# Antibody Fv replacements at an interface with biotin carboxyl carrier protein

The target was the biotin carboxyl carrier protein of acetyl-CoA carboxylase from Lactobacillaceae.

Target sequence: MQAETLEKIMQAFEDGDTREFELNDGDFHLYLSKNKHVRPKETKVSEAPTMPAAMPTQPAAQSAQPTTHSIMAPLVGTVYLQPKLGAKPYVQVGDQVKVGQVVCVIEAMKMMTEVKSKINGTVKQIAVEDEQLVEVDQPLFEIEPA

Starting Fv, numbered sequentially along each chain: VH: QVQLQQSGAELVKPGASVKLSCKASGYTSARYSNYWVKQRPGQGLEWIGEIIVFEDTTNFNEKFKSKATLTVDKSSSTAYMQLSSLTSEDSAVYYCTRLEKVFYWGQGTLVTVSA VL: DIQMTQSPASLSVSVGETVTITCRASENINKYLAWYQQKQGKSPQLLVYAASNLADGVPSRFSGSGSGTQYSLKINSLQSEDFGSYYCQHYKGDTSTFGGGTKLEIK

Modelled complex:
């Protein structure tokens, strides 16, 4: 995150009517709020414990997890699935996507932020609608890795 | 709400170029497209093309692809259309429109091409 | 390119009648369709967007409907101020096309 970009975000938040703003960009996390109290933090620390006792004779890695990866919203705002109303969407279910490919745009405080795929793969699901308000870490797309 | 103010009428000679402007105010969305529309006297509406402002992408009616050039000055929220190699067939009212969730229309600019 | 066929080209009707104007698209336009009214010498005025949503300030006697390739504008109980020209417009994809227009005249 460039310092000038951060300053512009903070200025836009201060000057606008937005009450709450959140951004995740890699390891960088920003949360801004004009509300009486901030978003609650859940801090359950689960120590320990615990081993999955079942030493599986089955191939746990093989039975594992879904083969899809979610692309999450990096900030709160309005998601746009197309560059203007009526245009071809940035991606559709079944499209191949590559690392760095724009899959949608999120508008917050009159600023547009591109959301890009971090993997190569196939779009399996689009979990949001055009012009939907989304929150930080809300799933936007499910991508089946190549 | 959204207001589009177009530049004044133009009287120009054949073969010349003209640049029309369309200034937006009162807009609420950063996702928009500017359209341009032609209407000759007593005729219907004809789409010229668009500029999708965030991406600087233009799309044209094939009929106008070599006639019109579309640009936007984002800092002033002003769209421009330049019409080149003017002929009498270009004499018309030209409207700008802005698509956010709905279409907003300017008042039109009359262009008259006369020798 | 998506072609829009608008009908009828003209209508001569009386105040109080109900009329329907239709537009047919050459392919599915997914309700990306607008209707306009244009008075002589004025800019077009938006009546309907997204096929069926009335624009702000438009009287409820106007309604839009349709999907796919077939769309209609209905005007119930015509008023004297409703006479003029009407146009449909698709805005799907990377082109836009207007219908040929409908001139609504008093009988």
């Amino acid at each position: 995150m460039q310092a000038e970009t951060l300053e512009k975000i903070m200025q836009a938040f201060e000057d606008g009517d937005t009450r709450e703003f959140e951004l995740n960009d890699g390891d960088f996390h920003l949360y801004l709020s004009k509300n009486k109290h901030v978003r609650p933090k859940e801090t359950k620390v689960s120590e320990a414990p615990t081993m999955p006792a079942a030493m599986p004779t089955q191939p746990a890695a093989q039975s594992a997890q879904p083969t899809t990866h979610s692309i999450m919203a990096p900030l709160v705002g309005t998601v746009y699935l197309q560059p203007k109303l009526g245009a071809k969407p940035y991606v559709q279910v079944g499209d191949q996507v590559k690392v760095g490919q724009v899959v949608c745009v999120i508008e917050a405080m009159k600023m547009m932020t591109e959301v890009k795929s971090k993997i190569n793969g196939t779009v399996k699901q689009i979990a949001v609608e055009d012009e939907q308000l989304v929150e930080v870490d809300q799933p936007l797309f499910e991508i089946e890795p190549a | 709400q959204v207001q589009l103010q177009q530049s004044g009428a133009e009287l120009v000679k054949p073969g010349a170029s003209v640049k029309l402007s369309c200034k937006a105010s009162g807009y609420t969305s950063a996702r928009y497209s500017n359209y341009w529309v032609k209407q000759r006297p007593g005729q219907g509406l004809e789409w010229i093309g668009e500029i999708i402002v965030f991406e600087d992408t233009t799309n044209f009616n094939e009929k106008f692809k070599s006639k019109a050039t579309l640009t936007v000055d984002k800092s002033s929220s002003t769209a421009y259309m330049q019409l080149s190699s003017l002929t009498s067939e270009d004499s018309a009212v030209y409207y700008c429109t802005r698509l956010e969730k709905v279409f907003y229309w300017g008042q039109g600019t009359l262009v008259t091409v006369s020798a | 390119d998506i072609q829009m066929t608008q009908s009828p080209a003209s209508l001569s009707v009386s105040v109080g009648e109900t009329v329907t104007i239709t537009c047919r698209a050459s392919e599915n336009i997914n309700k990306y369709l607008a209707w306009y009214q244009q008075k002589q010498g004025k800019s077009p005025q938006l009546l309907v967007y997204a096929a069926s949503n009335l624009a702000d300030g438009v009287p409820s006697r106007f309604s839009g409907s349709g999907s796919g390739t077939q769309y209609s504008l209905k005007i119930n109980s015509l008023q004297s101020e409703d006479f003029g020209s009407y146009y449909c417009q698709h805005y799907k994809g990377d082109t836009s096309t207007f219908g040929g227009g409908t001139k609504l005249e008093i009988k």

All structures were modeled and all effects on binding computed, so each outcome is a prediction, not a measurement.

## The Lys84 loop and the neighboring strands

The first mutant combined heavy S33Q in CDR-H1 with heavy E50Q in CDR-H2 and scored far below the starting design. Heavy Ser33 had rested against target Lys84, and heavy Glu50 had formed a salt bridge with the same lysine. The mutant could not be placed reliably on the target. Glutamine lacks the charge for a salt bridge, a plausible cause, although the two replacements were not separated.

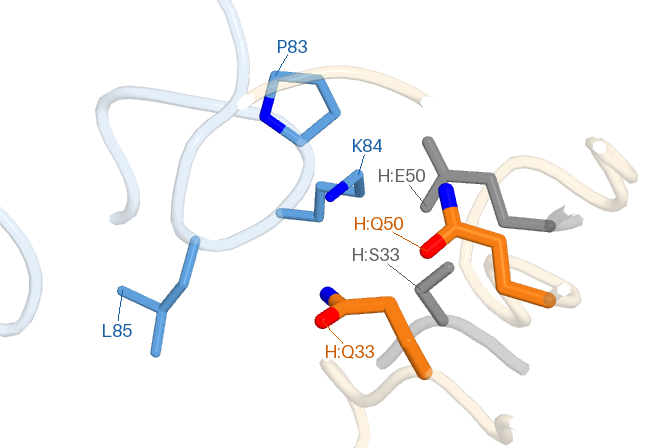
Heavy S33Q and E50Q near target Pro83, Lys84 and Leu85, with old side chains in gray, new ones in orange and target residues in blue. In every panel, a dashed line is a polar contact in that particular model; the description keeps to bonds found in a majority of the models.

Heavy S29K and A30G, both in CDR-H1, were predicted to be tolerated, with no advantage, so the starting design remained the current lead. Heavy Lys29 only grazed target Tyr80 and Glu107, whereas serine had hydrogen-bonded to Tyr80. Heavy Gly30 gave up alanine's packing against target Glu107 and Met112 but kept the backbone hydrogen bond to Glu107. That bond, and new packing between heavy Glu50 and target Lys84, may have cushioned the losses.

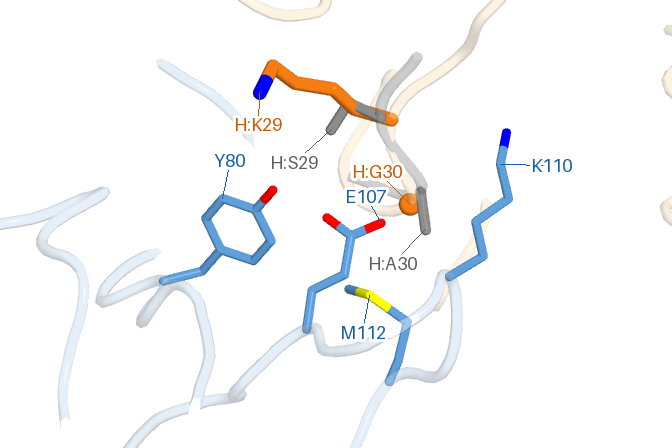
Heavy S29K and A30G with target Tyr80, Glu107, Lys110 and Met112.

Pairing heavy I52R in CDR-H2 with light Y32H in CDR-L1 gave a large predicted loss. Heavy Ile52 had packed against target Pro83 and Lys84, and light Tyr32 against target Leu85 and Gly86. No dependable complex emerged. A positive charge beside the lysine and a smaller ring against the loop could each have contributed.

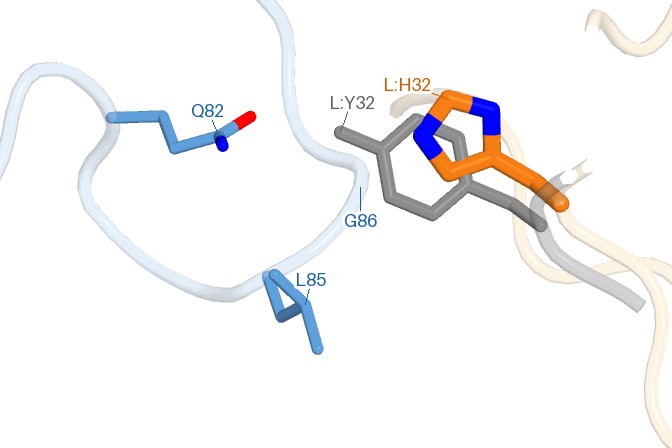
Light Y32H, overlaid on the earlier pose, with target Gln82, Leu85 and Gly86.

The mutant carrying heavy R31S in CDR-H1 and light Y32V was much less likely to bind, by the model. Heavy Arg31 had lain against target Tyr80, Pro83 and Lys84, hydrogen-bonded to the Gln82 backbone and formed salt bridges with Asp130 and Glu131. The new binding geometry was uncertain. Serine was probably too short to span those partners, and valine offered the target loop less surface than light Tyr32.

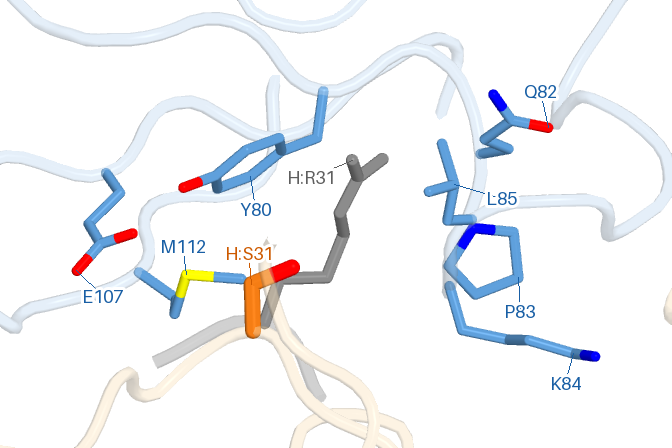
Heavy R31S, overlaid on the earlier pose, with target Tyr80, Gln82, Pro83 and Lys84.

In CDR-L3, light Y91A with G93A was computed to be strongly unfavorable. Light Tyr91 had only brushed the target loop, while the backbone of light Gly93 had hydrogen-bonded to target Lys84 and Gly86. The model found no convincing placement for this mutant. Alanine may have disturbed a backbone shape available to glycine, or removing the tyrosine ring may have left CDR-L3 less well supported.

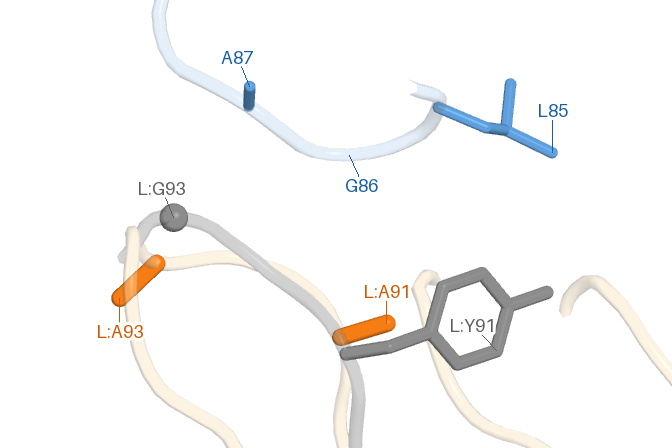
Light Y91A and G93A, overlaid on the earlier pose, with target Leu85, Gly86 and Ala87.

Heavy R31Y, together with heavy L99M in CDR-H3, was predicted to be advantageous, and this mutant became the current lead. Heavy Tyr31 kept arginine's packing and its bond to the target Gln82 backbone. It gave up the salt bridges but reached target Met112 and added hydrogen bonds to the Gln82 side chain and Lys84 backbone. Heavy Met99, like leucine, only skimmed target Lys84 and Leu85.

Elsewhere, heavy Glu50 gained packing against target Lys84 as heavy Ser33 lost it. Heavy Ser29 also lost its bond to target Tyr80, and heavy Ala30 its packing against target Glu107. A ring with a hydrogen-bonding tip appeared to suit this partly polar site, though methionine may have shared in the gain.

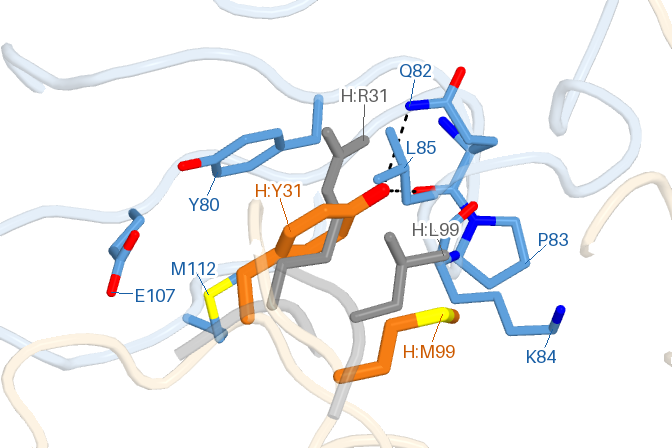
Heavy R31Y and L99M with target Tyr80, Gln82, Pro83, Lys84, Leu85 and Met112.

Heavy A30V with heavy I52E scored far below the current lead. Heavy Ala30 had fitted against target Lys110 and Met112 while its backbone bonded to Glu107, and heavy Ile52 had covered target Pro83 and Lys84. The mutant's position on the target was unresolved. Branched valine may have crowded the first site, and glutamate may have been a poor partner for the nonpolar proline ring.

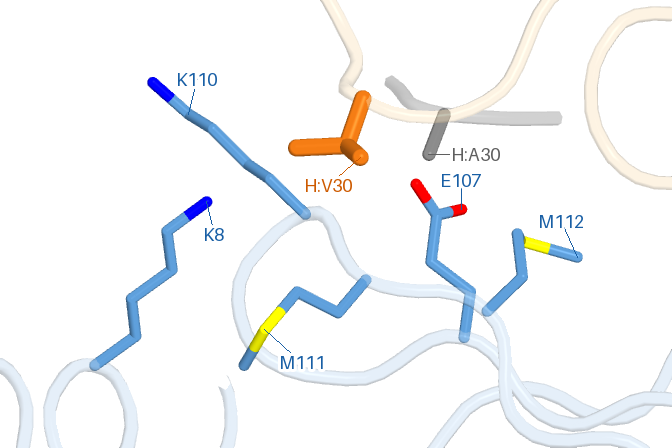
Heavy A30V, overlaid on the earlier pose, with target Glu107, Lys110, Met111 and Met112.

## The margins of CDR-H2 and CDR-L3

Heavy T58L in CDR-H2 and light K92Y in CDR-L3 produced a predicted gain, and both were carried into the current lead. Neither residue at heavy position 58 made lasting contact with the target, and light Tyr92 touched target Gly86 as faintly as lysine had. The contacts did not explain the improvement.

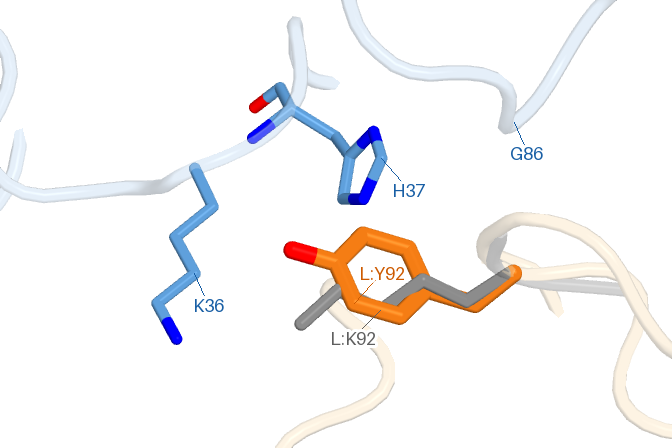
Light K92Y, with the previous binder overlaid on the new pose, and target Lys36, His37 and Gly86.

## The heavy-chain loops facing Tyr80, Pro83 and Glu107

The reversion heavy Y31R, combined with heavy V102E in CDR-H3, scored below the current lead. Arginine recovered its salt bridges to target Asp130 and Glu131 but lost tyrosine's packing against Gln82 and Met112, along with the bonds to the Gln82 side chain and Lys84 backbone. Heavy Ser29 switched its hydrogen bond from target Glu107 back to Tyr80, and heavy position 102 had no stable contact in either form. The result suggested that tyrosine's fit mattered more than the salt bridges, although an indirect effect of the glutamate remained possible.

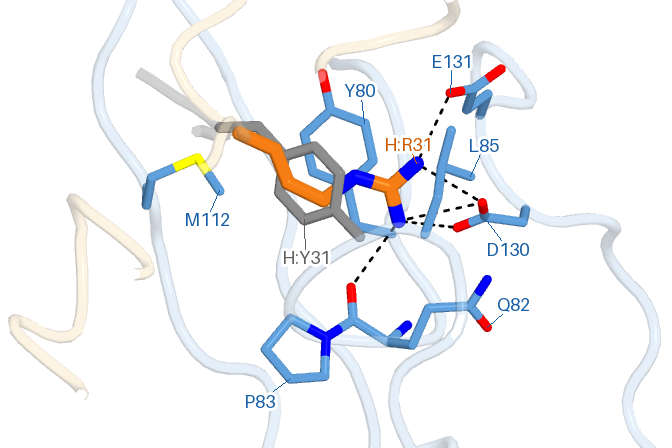
Heavy Y31R with target Tyr80, Gln82, Met112, Asp130 and Glu131.

When heavy Y31R was paired instead with heavy E55L in CDR-H2, the predicted loss was large. Arginine made the same contacts as in the preceding mutant. Heavy Leu55 packed against target Pro83 but could not reproduce glutamate's hydrogen bond to target Tyr90. Heavy Phe54 lost its own packing against that proline, and heavy Ser29 its bond to target Glu107. Since both mutants shared the arginine, the steeper drop pointed to a useful role for heavy Glu55.

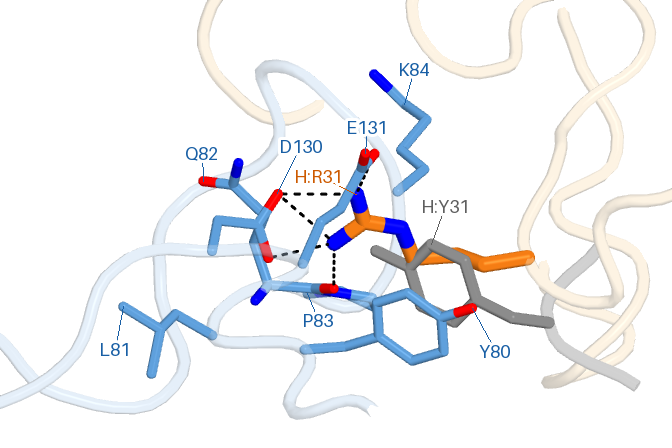
Heavy Y31R with target Tyr80, Gln82, Pro83, Lys84, Asp130 and Glu131.

Heavy S29E plus light N30T in CDR-L1 was predicted to be severely damaging. Heavy Ser29 had hydrogen-bonded to target Glu107, and the replacement set a second negative charge close to that residue. Heavy Tyr27 gained packing against target Lys110, while heavy Tyr31 lost packing against target Gln82. Light position 30 had no persistent target contact before or after, making repulsion the likelier explanation.

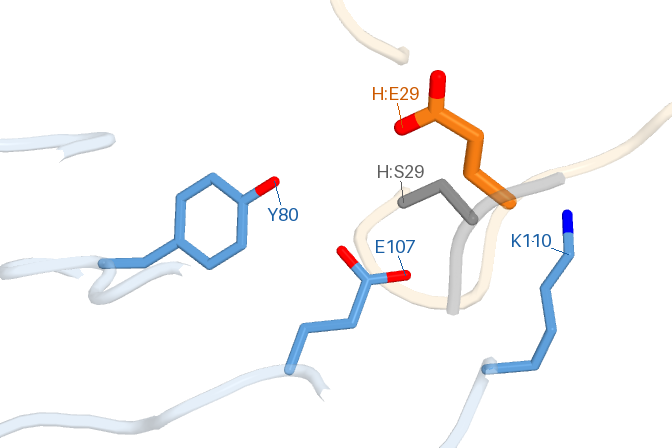
Heavy S29E with target Tyr80, Glu107 and Lys110.

With heavy Y31W and M99I, the Fv was less likely to bind than the current lead, by the model. Tryptophan extended the packing to target Leu85 and bonded to the backbones of Gln82 and Pro83, but it lost the bonds to the Gln82 side chain and Lys84 backbone. Heavy Ile99 lay against target Leu85, whereas methionine had packed against Lys84 in the current lead. Broader packing apparently did not make up for tyrosine's hydrogen bonds, the methionine contact, or both.

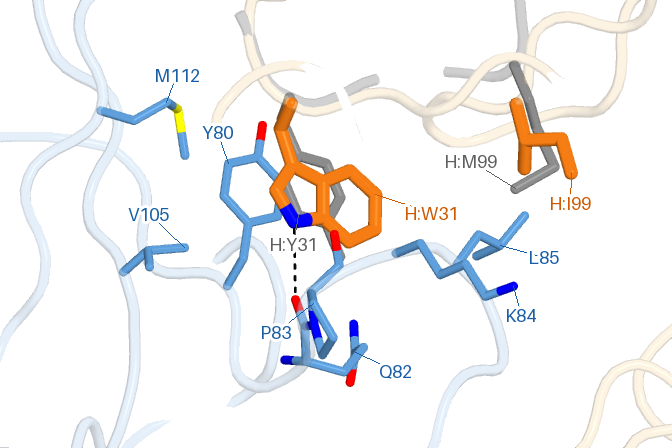
Heavy Y31W and M99I with target Tyr80, Gln82, Pro83, Lys84, Leu85 and Met112.

Heavy S29L and light N53D, the latter in CDR-L2, were computed to be highly unfavorable. No trustworthy bound arrangement was obtained. Leucine could not supply serine's side-chain hydrogen bond to target Glu107 and would have put a nonpolar group beside a charge. Light Asn53 had made no regular target contact, though an effect of the added aspartate could not be excluded.

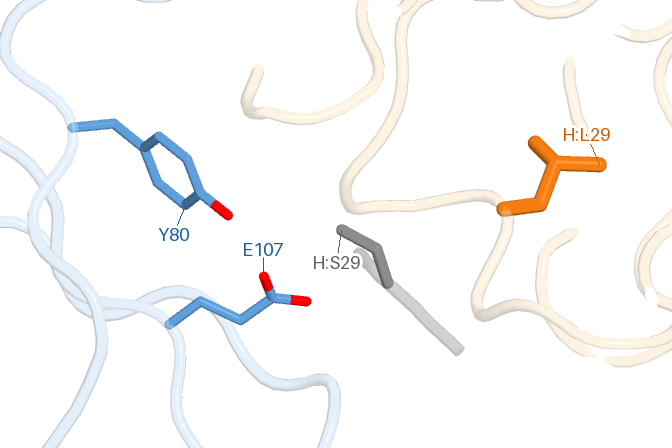
Heavy S29L, overlaid on the earlier pose, with target Tyr80 and Glu107.

## The light-chain rim and CDR-H1

Light N28Q in CDR-L1 with light A50F in CDR-L2 scored about level with the current lead and was not retained. Neither position engaged the target consistently, before or after replacement, which may explain why even a bulky ring was tolerated. Elsewhere, heavy Tyr35 gained a hydrogen bond to target Lys84 and heavy Lys101 gained packing against target Leu85, while heavy Met99 lost its packing against target Lys84.

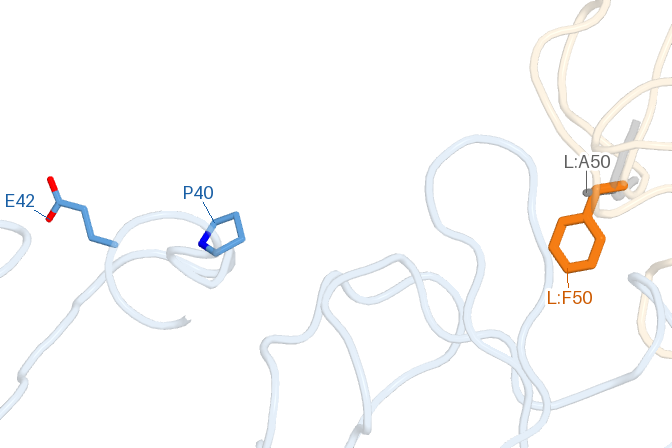
Light A50F with target Pro40 and Glu42.

Heavy A30T and S33N together brought a large predicted loss. Heavy Thr30 still packed against target Lys110 and Met112, but a hydrogen bond to the Lys110 backbone took the place of the backbone bond to Glu107. Heavy Asn33 pressed against target Lys84, which serine had only brushed in the current lead. Meanwhile, heavy Tyr31 lost packing against target Gln82, and heavy Met99 against target Lys84. The larger side chains may have made their contacts at the expense of better ones nearby.

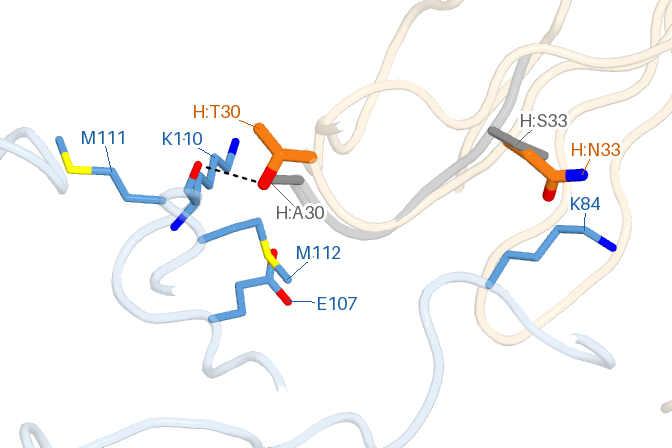
Heavy A30T and S33N with target Lys84, Glu107, Lys110 and Met112.

The combination of heavy Y31N and light Y92L scored far below the current lead, and the model settled on no clear complex. Asparagine can form hydrogen bonds but lacks the reach and ring surface that heavy Tyr31 had presented to target Tyr80, Gln82, Pro83, Lys84 and Met112. That seemed the more direct cause, since light Tyr92 had only grazed target Gly86. However, the light-chain tyrosine had arrived with an earlier gain and might also have mattered.

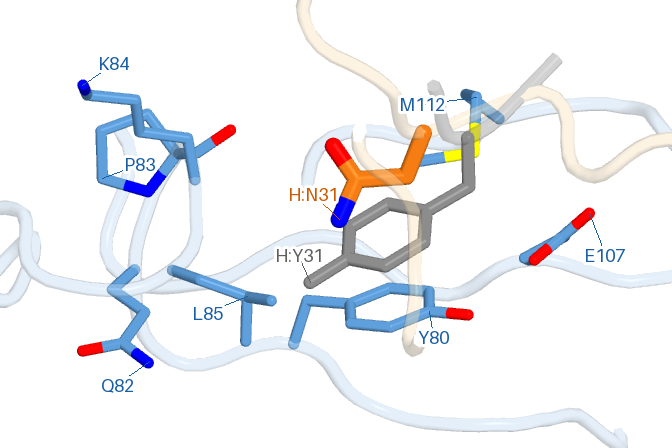
Heavy Y31N, overlaid on the earlier pose, with target Tyr80, Gln82, Pro83, Lys84 and Met112.

Heavy Y27F in CDR-H1 with light S96I in CDR-L3 was computed to be favorable and became the current lead. Heavy Phe27 lost tyrosine's faint contact with target Lys110, while light Ile96 came just within reach of target Lys84, which serine had not engaged. Heavy Ala30 gained packing against target Met111, and heavy Tyr31 lost packing against target Gln82. These small shifts did not clearly account for the gain.

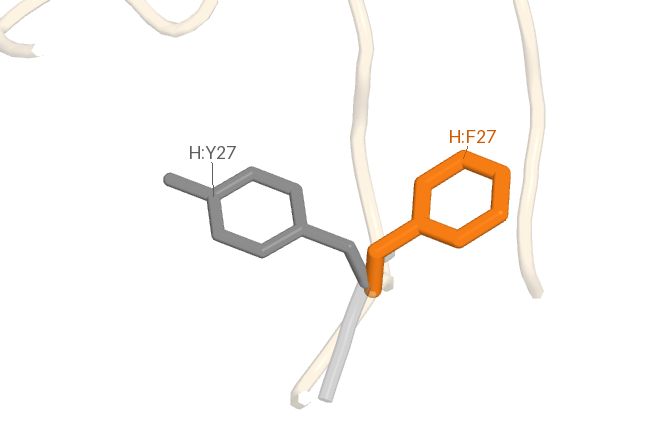
Heavy Y27F, with no target residue near enough to be drawn.

## The assembled interface

That mutant was the best design overall. It scored far above the starting Fv, and its interface was predicted with confidence. It carried heavy Y27F, R31Y, T58L and L99M, together with light K92Y and S96I.

Final Fv: VH: QVQLQQSGAELVKPGASVKLSCKASGFTSAYYSNYWVKQRPGQGLEWIGEIIVFEDTLNFNEKFKSKATLTVDKSSSTAYMQLSSLTSEDSAVYYCTRMEKVFYWGQGTLVTVSA VL: DIQMTQSPASLSVSVGETVTITCRASENINKYLAWYQQKQGKSPQLLVYAASNLADGVPSRFSGSGSGTQYSLKINSLQSEDFGSYYCQHYYGDTITFGGGTKLEIK

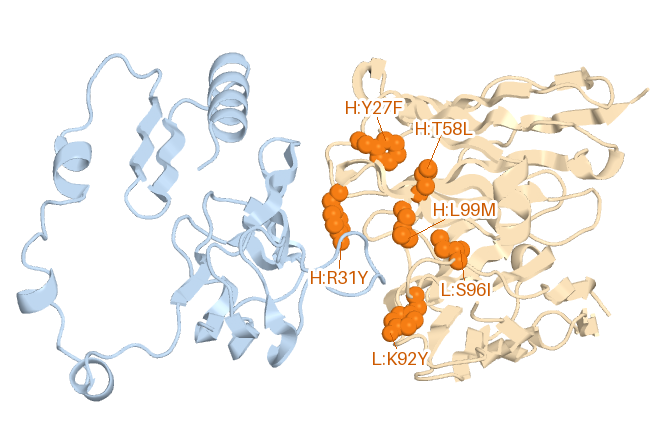
The final complex, with the target in pale blue, the Fv in pale orange and side chains that differ from the start as orange spheres.

The predictions favored a binder that surrounded the target loop from Gln82 to Gly86. At heavy position 31 they favored tyrosine, which combined ring packing with hydrogen bonds to the loop; mutants carrying arginine, tryptophan or a short polar residue there fared worse. Around it, the best design kept an acid at heavy 50 for target Lys84, nonpolar side chains at heavy 52 and 54 against target Pro83, and a hydrogen-bond acceptor at heavy 55 for target Tyr90. Heavy Phe54 also covered target Val105 and Met112, and heavy Lys101 paired with target Glu131. The ring of light Tyr32 and the backbone of light Gly93 met target Gly86.

Beside target Glu107, the model favored serine at heavy 29 and alanine at heavy 30, and it tolerated lysine and glycine as a pair. It disfavored mutants with an acid or leucine at heavy 29, a branched residue at heavy 30, a larger residue at heavy 33 or a charge at heavy 52, as well as those that replaced heavy Glu50, heavy Glu55, light Tyr32, or light Tyr91 and Gly93. Positions with little direct contact offered further predicted gains. Because every mutant carried two replacements, these preferences for single positions remained inferences.